The target is aminoglycoside N(6')-acetyltransferase type 1 from Pseudovibrio.

Target sequence: MSEAQSITVRMRALTVSDMPLLHEWLNQPHLRPFYEREPSTLKQVTERYACRISSNHPTNCLIAELNGAPFGYLQWYLNRAFPEYGTDTIGITAGVSFDYYIGDPASLGQQLGSVMLNAAVEHVKPLVCAEDQFFCVGHRPENASALHCSQHAGFRYCKDFTEDGLPHELYVRDEKT

Starting minibinder: MVEKTLTLPQKIPAEELAQELLEATEDVDDDEEIKQVFEKVAQAFPENPGEETVEVTLNLTIN

All structures and changes in binding described here are computed predictions, not measurements.

Summary for design 1, A14W with T25S: a large predicted setback. In the incumbent, the best design so far, binder A14 rests against target I53, and the backbone of binder T25 hydrogen-bonds to target K43. Both positions lie in the binder's first helix. The variant has no reliable pose. Tryptophan may be too bulky, or serine may support the helix less well, but the two effects cannot be separated.

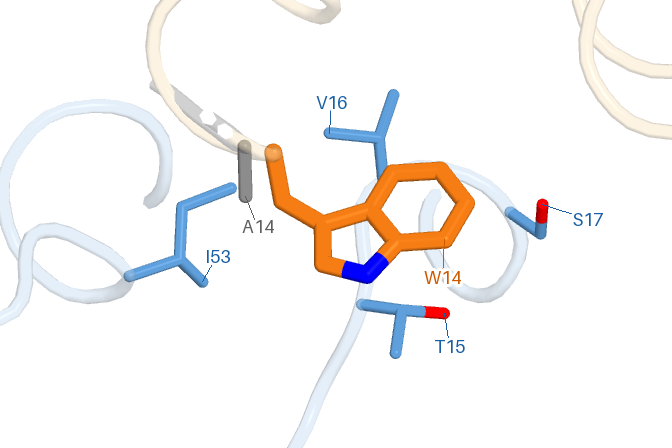
A14W laid onto the earlier pose near target T15, V16, S17 and I53, with the old side chain gray, the new one orange and target residues blue. Only one of the repeated predictions is pictured each time, with dashes for its possible hydrogen bonds; only those that persist from model to model count as bonds in the text.

Design 2 combines A14R, E26I and V28L, and its predicted engagement of the target wanes sharply. Besides putting a long, charged side chain where alanine meets target I53, it alters the binder loop in which E26 and V28 hydrogen-bond to target K43 through their backbones. Side-chain replacements could disturb such bonds by reshaping the loop, though the model gives no dependable placement to check.

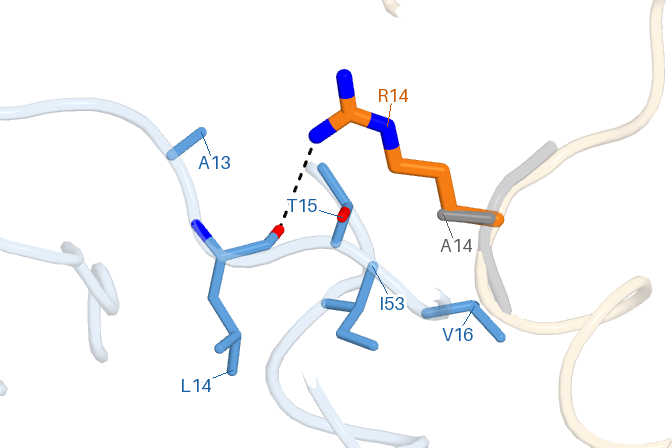
A14R near target T15, V16 and I53.

Relative to the incumbent, design 3, Q19N with L22N, greatly weakens the predicted association. Binder Q19 only grazes target A50, whereas binder L22 lies against target K43, T46 and E47. No credible complex emerges. Trading leucine's hydrophobic surface for a short polar amide is a plausible cause, although asparagine is also a poor helix former at either position.

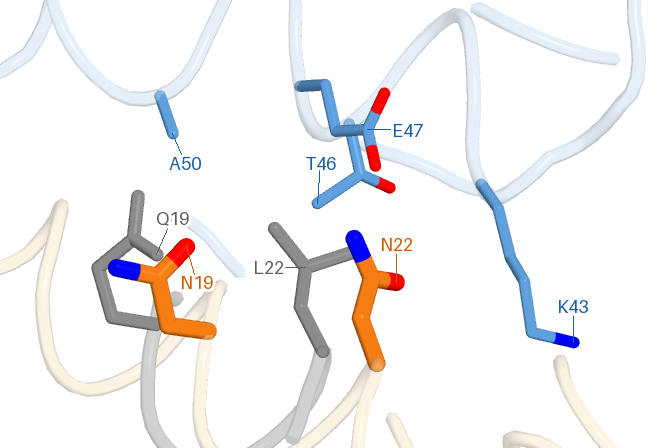
L22N and Q19N near target K43, T46, E47 and A50.

Summary for design 4, D31Q with A42L: a predicted setback. In the binder's second helix, D31 touches target H23, T41 and L42 and hydrogen-bonds to the backbone of that leucine. Glutamine keeps the bond and the T41 contact but loses the other packing. The new binder leucine reaches target V16 and S17, where alanine only brushed S17. Binder F38 gains target L42 but loses M19 and P20, and binder L17 leaves target V16. The added bulk may be displacing useful contacts.

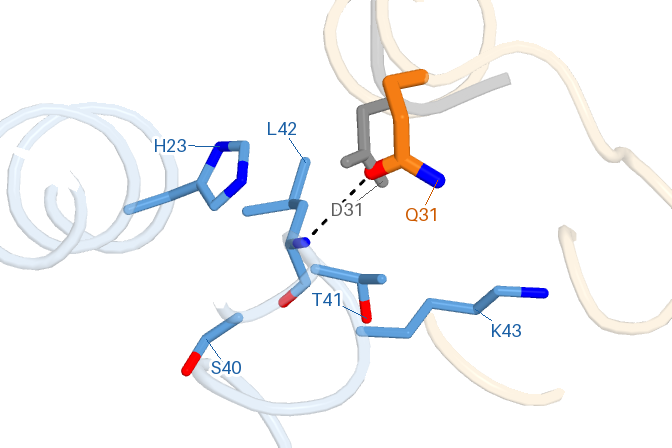
D31Q near target H23, T41 and L42.

With L22M and F38H in design 5, predicted engagement falls steeply. Binder F38, in the second helix, covers a largely hydrophobic patch of target V16, M19, P20 and T46. Histidine is smaller and more polar, while methionine at 22 is more flexible than the leucine beside target K43, T46 and E47. Either could loosen the fit, and the pose is left uncertain.

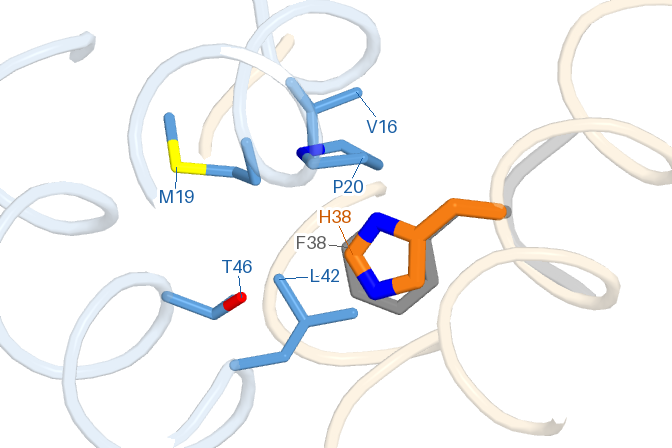
F38H near target V16, M19, P20, L42 and T46.

Against the incumbent, design 6, E26P with K35Q, is predicted to associate far more weakly. Proline restricts the binder loop just where its backbone bonds to target K43. Glutamine shortens the hydrocarbon stretch that binder K35 can lay against target P20. Without a trustworthy pose, both remain possible explanations.

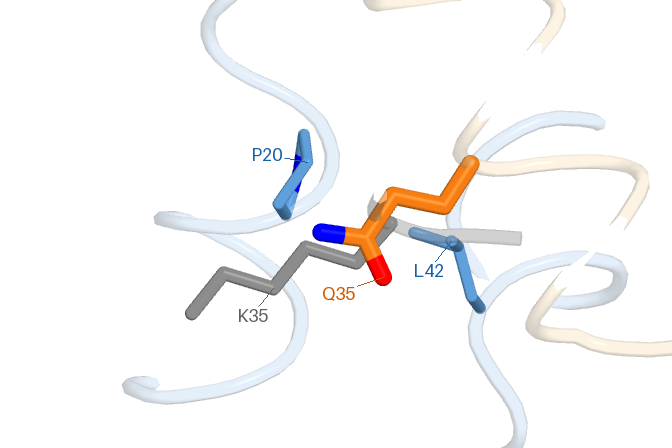
K35Q near target P20 and L42.

Summary for design 7, E15G, A18M and K35Y: a large predicted setback. Glycine removes the binder side chain that meets target A50, C51 and S54, and tends to destabilize helices. Methionine adds bulk where binder A18 sits against target V16, and tyrosine brings a rigid ring to the position beside target P20. The variant cannot be placed with confidence.

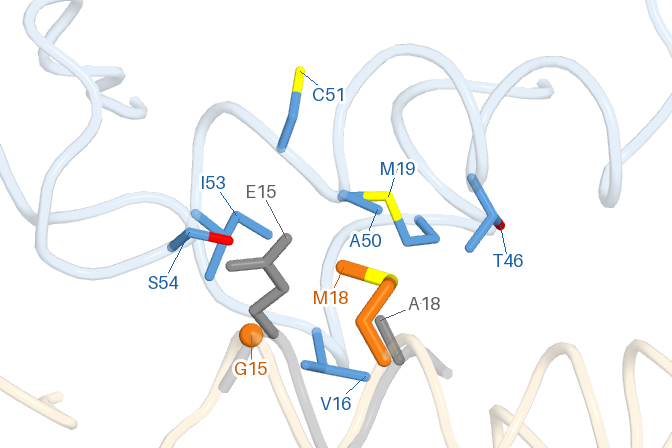
A18M and E15G near target V16, A50, C51 and S54.

Design 8 carries E15D, L17F and T25N, and modelled engagement drops heavily. All three lie in the binder's first helix. Aspartate shortens the reach toward target A50, C51 and S54, phenylalanine enlarges the side chain against target V16, and asparagine replaces a residue whose backbone bonds to target K43. No convincing pose shows which matters.

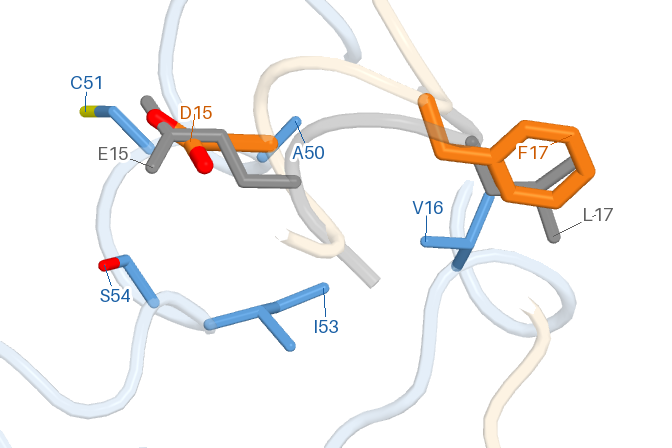
E15D and L17F near target V16, A50, C51 and S54.

Relative to the incumbent, design 9, A14V with I34L, greatly weakens the computed association. Valine adds a branch close to the binder backbone beside target I53. Leucine moves the branch of binder I34, which lies against target L42 and K43 from the second helix. Both replacements stay hydrophobic, so shape may be the issue, but the binding geometry is unresolved.

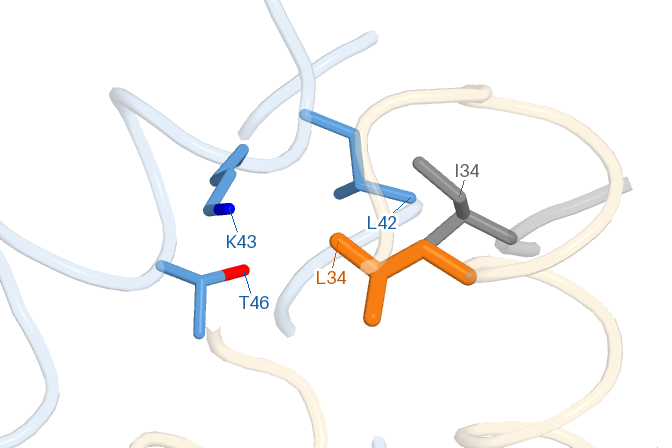
I34L near target L42, K43 and T46.

Summary for design 10, N59Q: a predicted setback. This position lies in the binder's second strand, and neither amide makes lasting contact with the target. The contacts do not explain the loss.

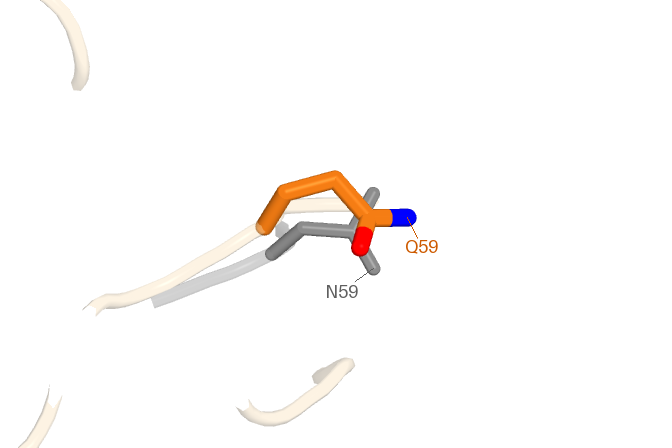
N59Q, with no target residue close enough to draw.

With L21I in design 11, predicted engagement intensifies. Both leucine and isoleucine, in the binder's first helix, only skim target V16. The visible change is elsewhere, as binder F38 adds target L42 to its contacts. The new branching may adjust how the binder's helices sit together and so seat the ring better. L21I is carried forward in the new incumbent.

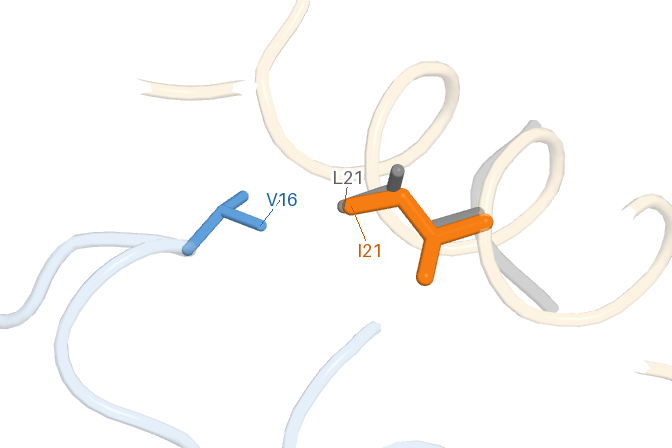
L21I near target V16.

Compared with this incumbent, design 12, E15L, L22I and F38L, has a much weaker predicted association. Leucine at 15 removes a charge beside target A50, C51 and S54, and isoleucine at 22 changes the shape presented to target K43, T46 and E47. Leucine at 38 offers less surface than the ring spanning target V16, M19, P20, L42 and T46. No reliable pose results, suggesting that hydrophobicity alone is not enough.

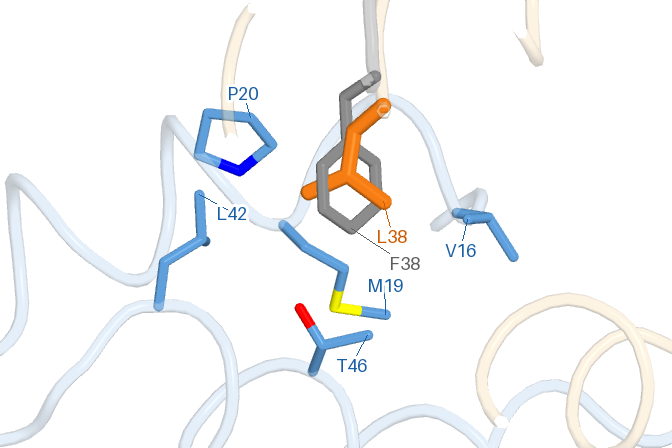
F38L near target V16, M19, P20, L42 and T46.

Summary for design 13, A18N: a large predicted setback. In the incumbent, binder A18 sits against target A50, while asparagine contacts target V16 and T46 instead. Here a single replacement is responsible. The amide gains no hydrogen bond to the target, so the likely cost is fitting a larger polar group into a tight, mostly nonpolar space.

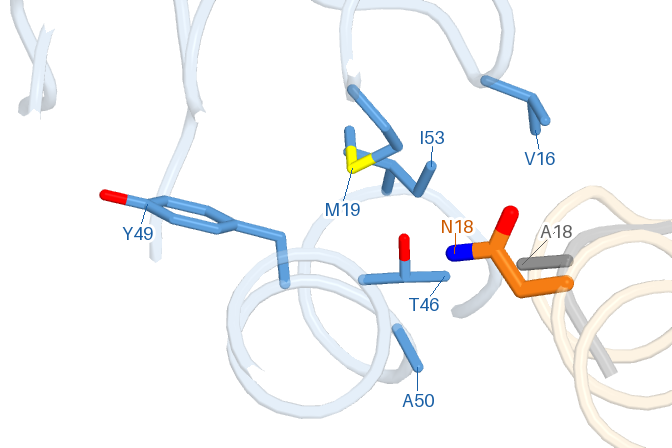
A18N near target V16, T46 and A50.

Design 14 joins L22Y, K35L and F38I, and predicted engagement wanes sharply. Tyrosine puts a large ring against target K43, T46 and E47, leucine replaces the lysine beside target P20, and isoleucine removes the binder's ring from the V16, M19 and P20 patch. The model finds no dependable arrangement, and the loss cannot be assigned to one position.

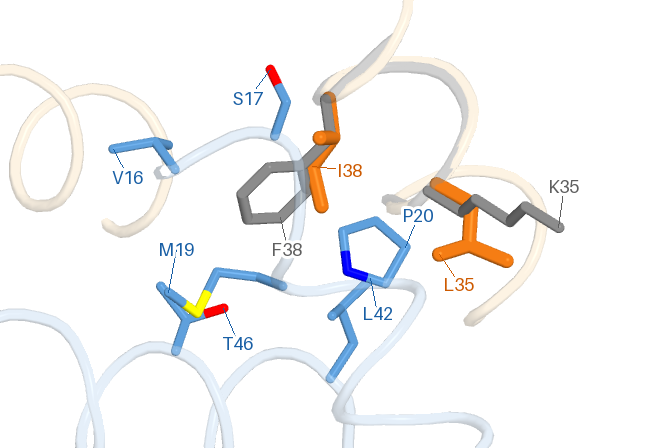
F38I and K35L laid onto the earlier pose near target V16, M19, P20, L42 and T46.

Relative to the incumbent, design 15, A14Q with E20A, strengthens the predicted association. Binder Q14 keeps alanine's contact with target I53, extends to target T15 and V16, and hydrogen-bonds to the V16 backbone. Position 14 therefore has room for a slender side chain with a suitable polar tip. Binder position 20 has no persistent target contact before or after. Glutamine offers the more visible explanation, although alanine may help by stabilizing the first helix. Both replacements are carried forward.

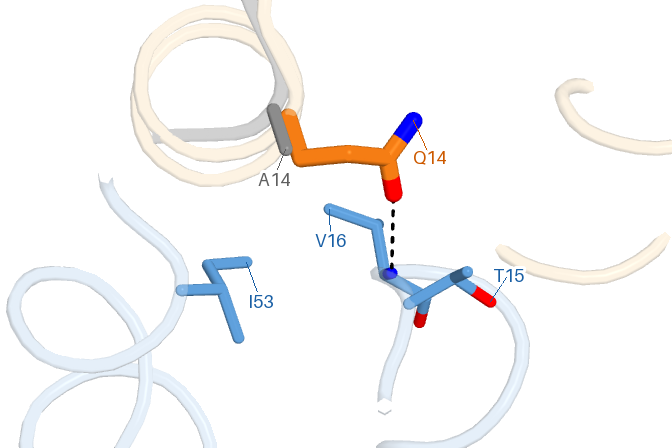
A14Q near target T15, V16 and I53.

Summary for design 16, Q19R, I34V and P46K: a predicted improvement. Binder R19 forms a salt bridge with target E47, where glutamine only grazed target A50. Binder V34, though smaller than isoleucine, keeps the contacts with target L42 and K43. Binder position 46, in the second helix, makes no lasting target contact as proline or lysine, so any effect there is probably indirect. All three pass into the new incumbent, with their individual contributions unresolved.

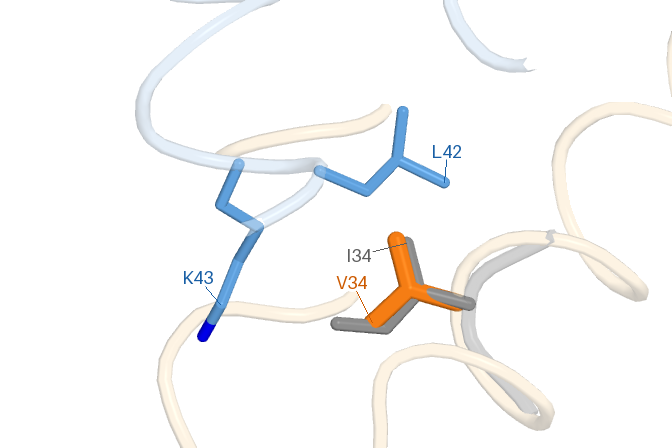
I34V near target L42 and K43.

With R19I in design 17, predicted engagement persists essentially unchanged. Isoleucine gives up the salt bridge to target E47 and makes no stable contact of its own, while binder A18 settles against target A50. Either the bridge is worth little or that packing compensates, so arginine does not appear essential. The incumbent keeps R19.

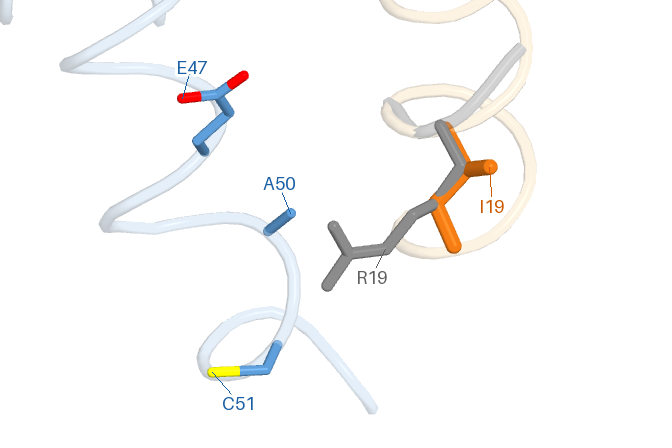
R19I near target E47, A50 and C51.

Relative to the incumbent, design 18, E15D, leaves the predicted association about the same. Binder E15 touches target A50 and S54, and the shorter aspartate retains only S54. The reach to A50 seems dispensable. This points toward L17F or T25N as the trouble in design 8, although the background has since changed. E15 stays.

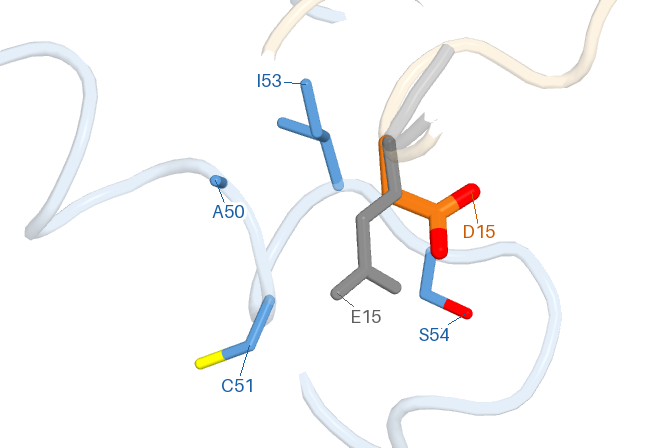
E15D near target A50, C51, I53 and S54.

Summary for design 19, A18S with F38M: a predicted setback. Binder A18 lightly touches target V16, T46, A50 and I53, whereas serine lies more firmly against A50. Methionine at 38 keeps target M19, P20, L42 and T46 but loses V16. Reduced coverage of this patch, a polar group at 18, or both could account for the decline. The incumbent is retained.

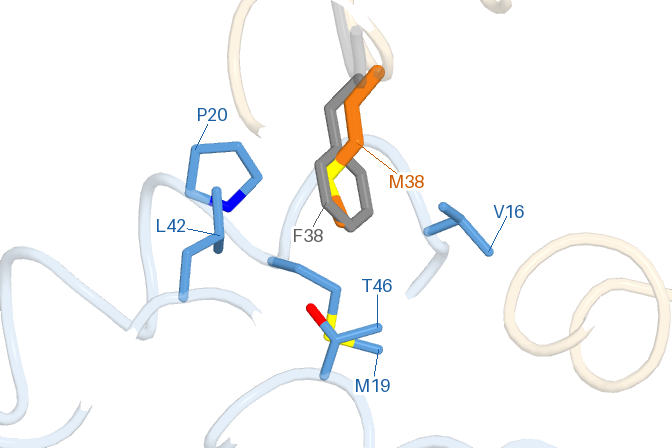
F38M near target V16, M19, P20, L42 and T46.

The best overall is design 16, which carries A14Q, Q19R, E20A, L21I, I34V and P46K. Its predicted binding is far better than that of the start, and its interface is modelled with confidence.

Final minibinder: MVEKTLTLPQKIPQEELARAILEATEDVDDDEEVKQVFEKVAQAFKENPGEETVEVTLNLTIN

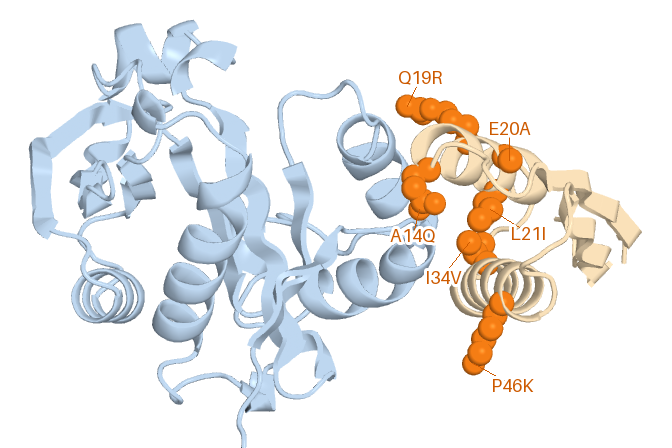
The whole final complex, with the target pale blue, the binder pale orange and side chains that differ from the start as orange spheres.

The predictions favor a binder that lays two helices against the target's surface around V16 to H23 and T41 to S54. The hydrophobic center is binder F38, spanning target V16, M19, P20, L42 and T46. It is flanked by binder L17 against target V16, L22 against K43, T46 and E47, V34 against L42 and K43, and K35 against P20. Every design that replaces F38 or L22 fares worse, though always with other replacements present. Position 18 favors small, nonpolar alanine, and position 21 favors isoleucine over leucine, apparently indirectly.

Around this center, the favored polar contacts are binder Q14 bonding to the target V16 backbone, D31 bonding to target H23 and the L42 backbone, and the backbones of binder T25, E26 and V28 bonding to target K43. There is more freedom at position 15, which accepts either acidic residue, and at 19, where isoleucine does about as well as arginine. The predictions argue most directly against asparagine at 18 and glutamine at 59. More tentatively, they argue against losing the phenyl ring at 38, reshaping position 22, or disturbing the loop that holds target K43.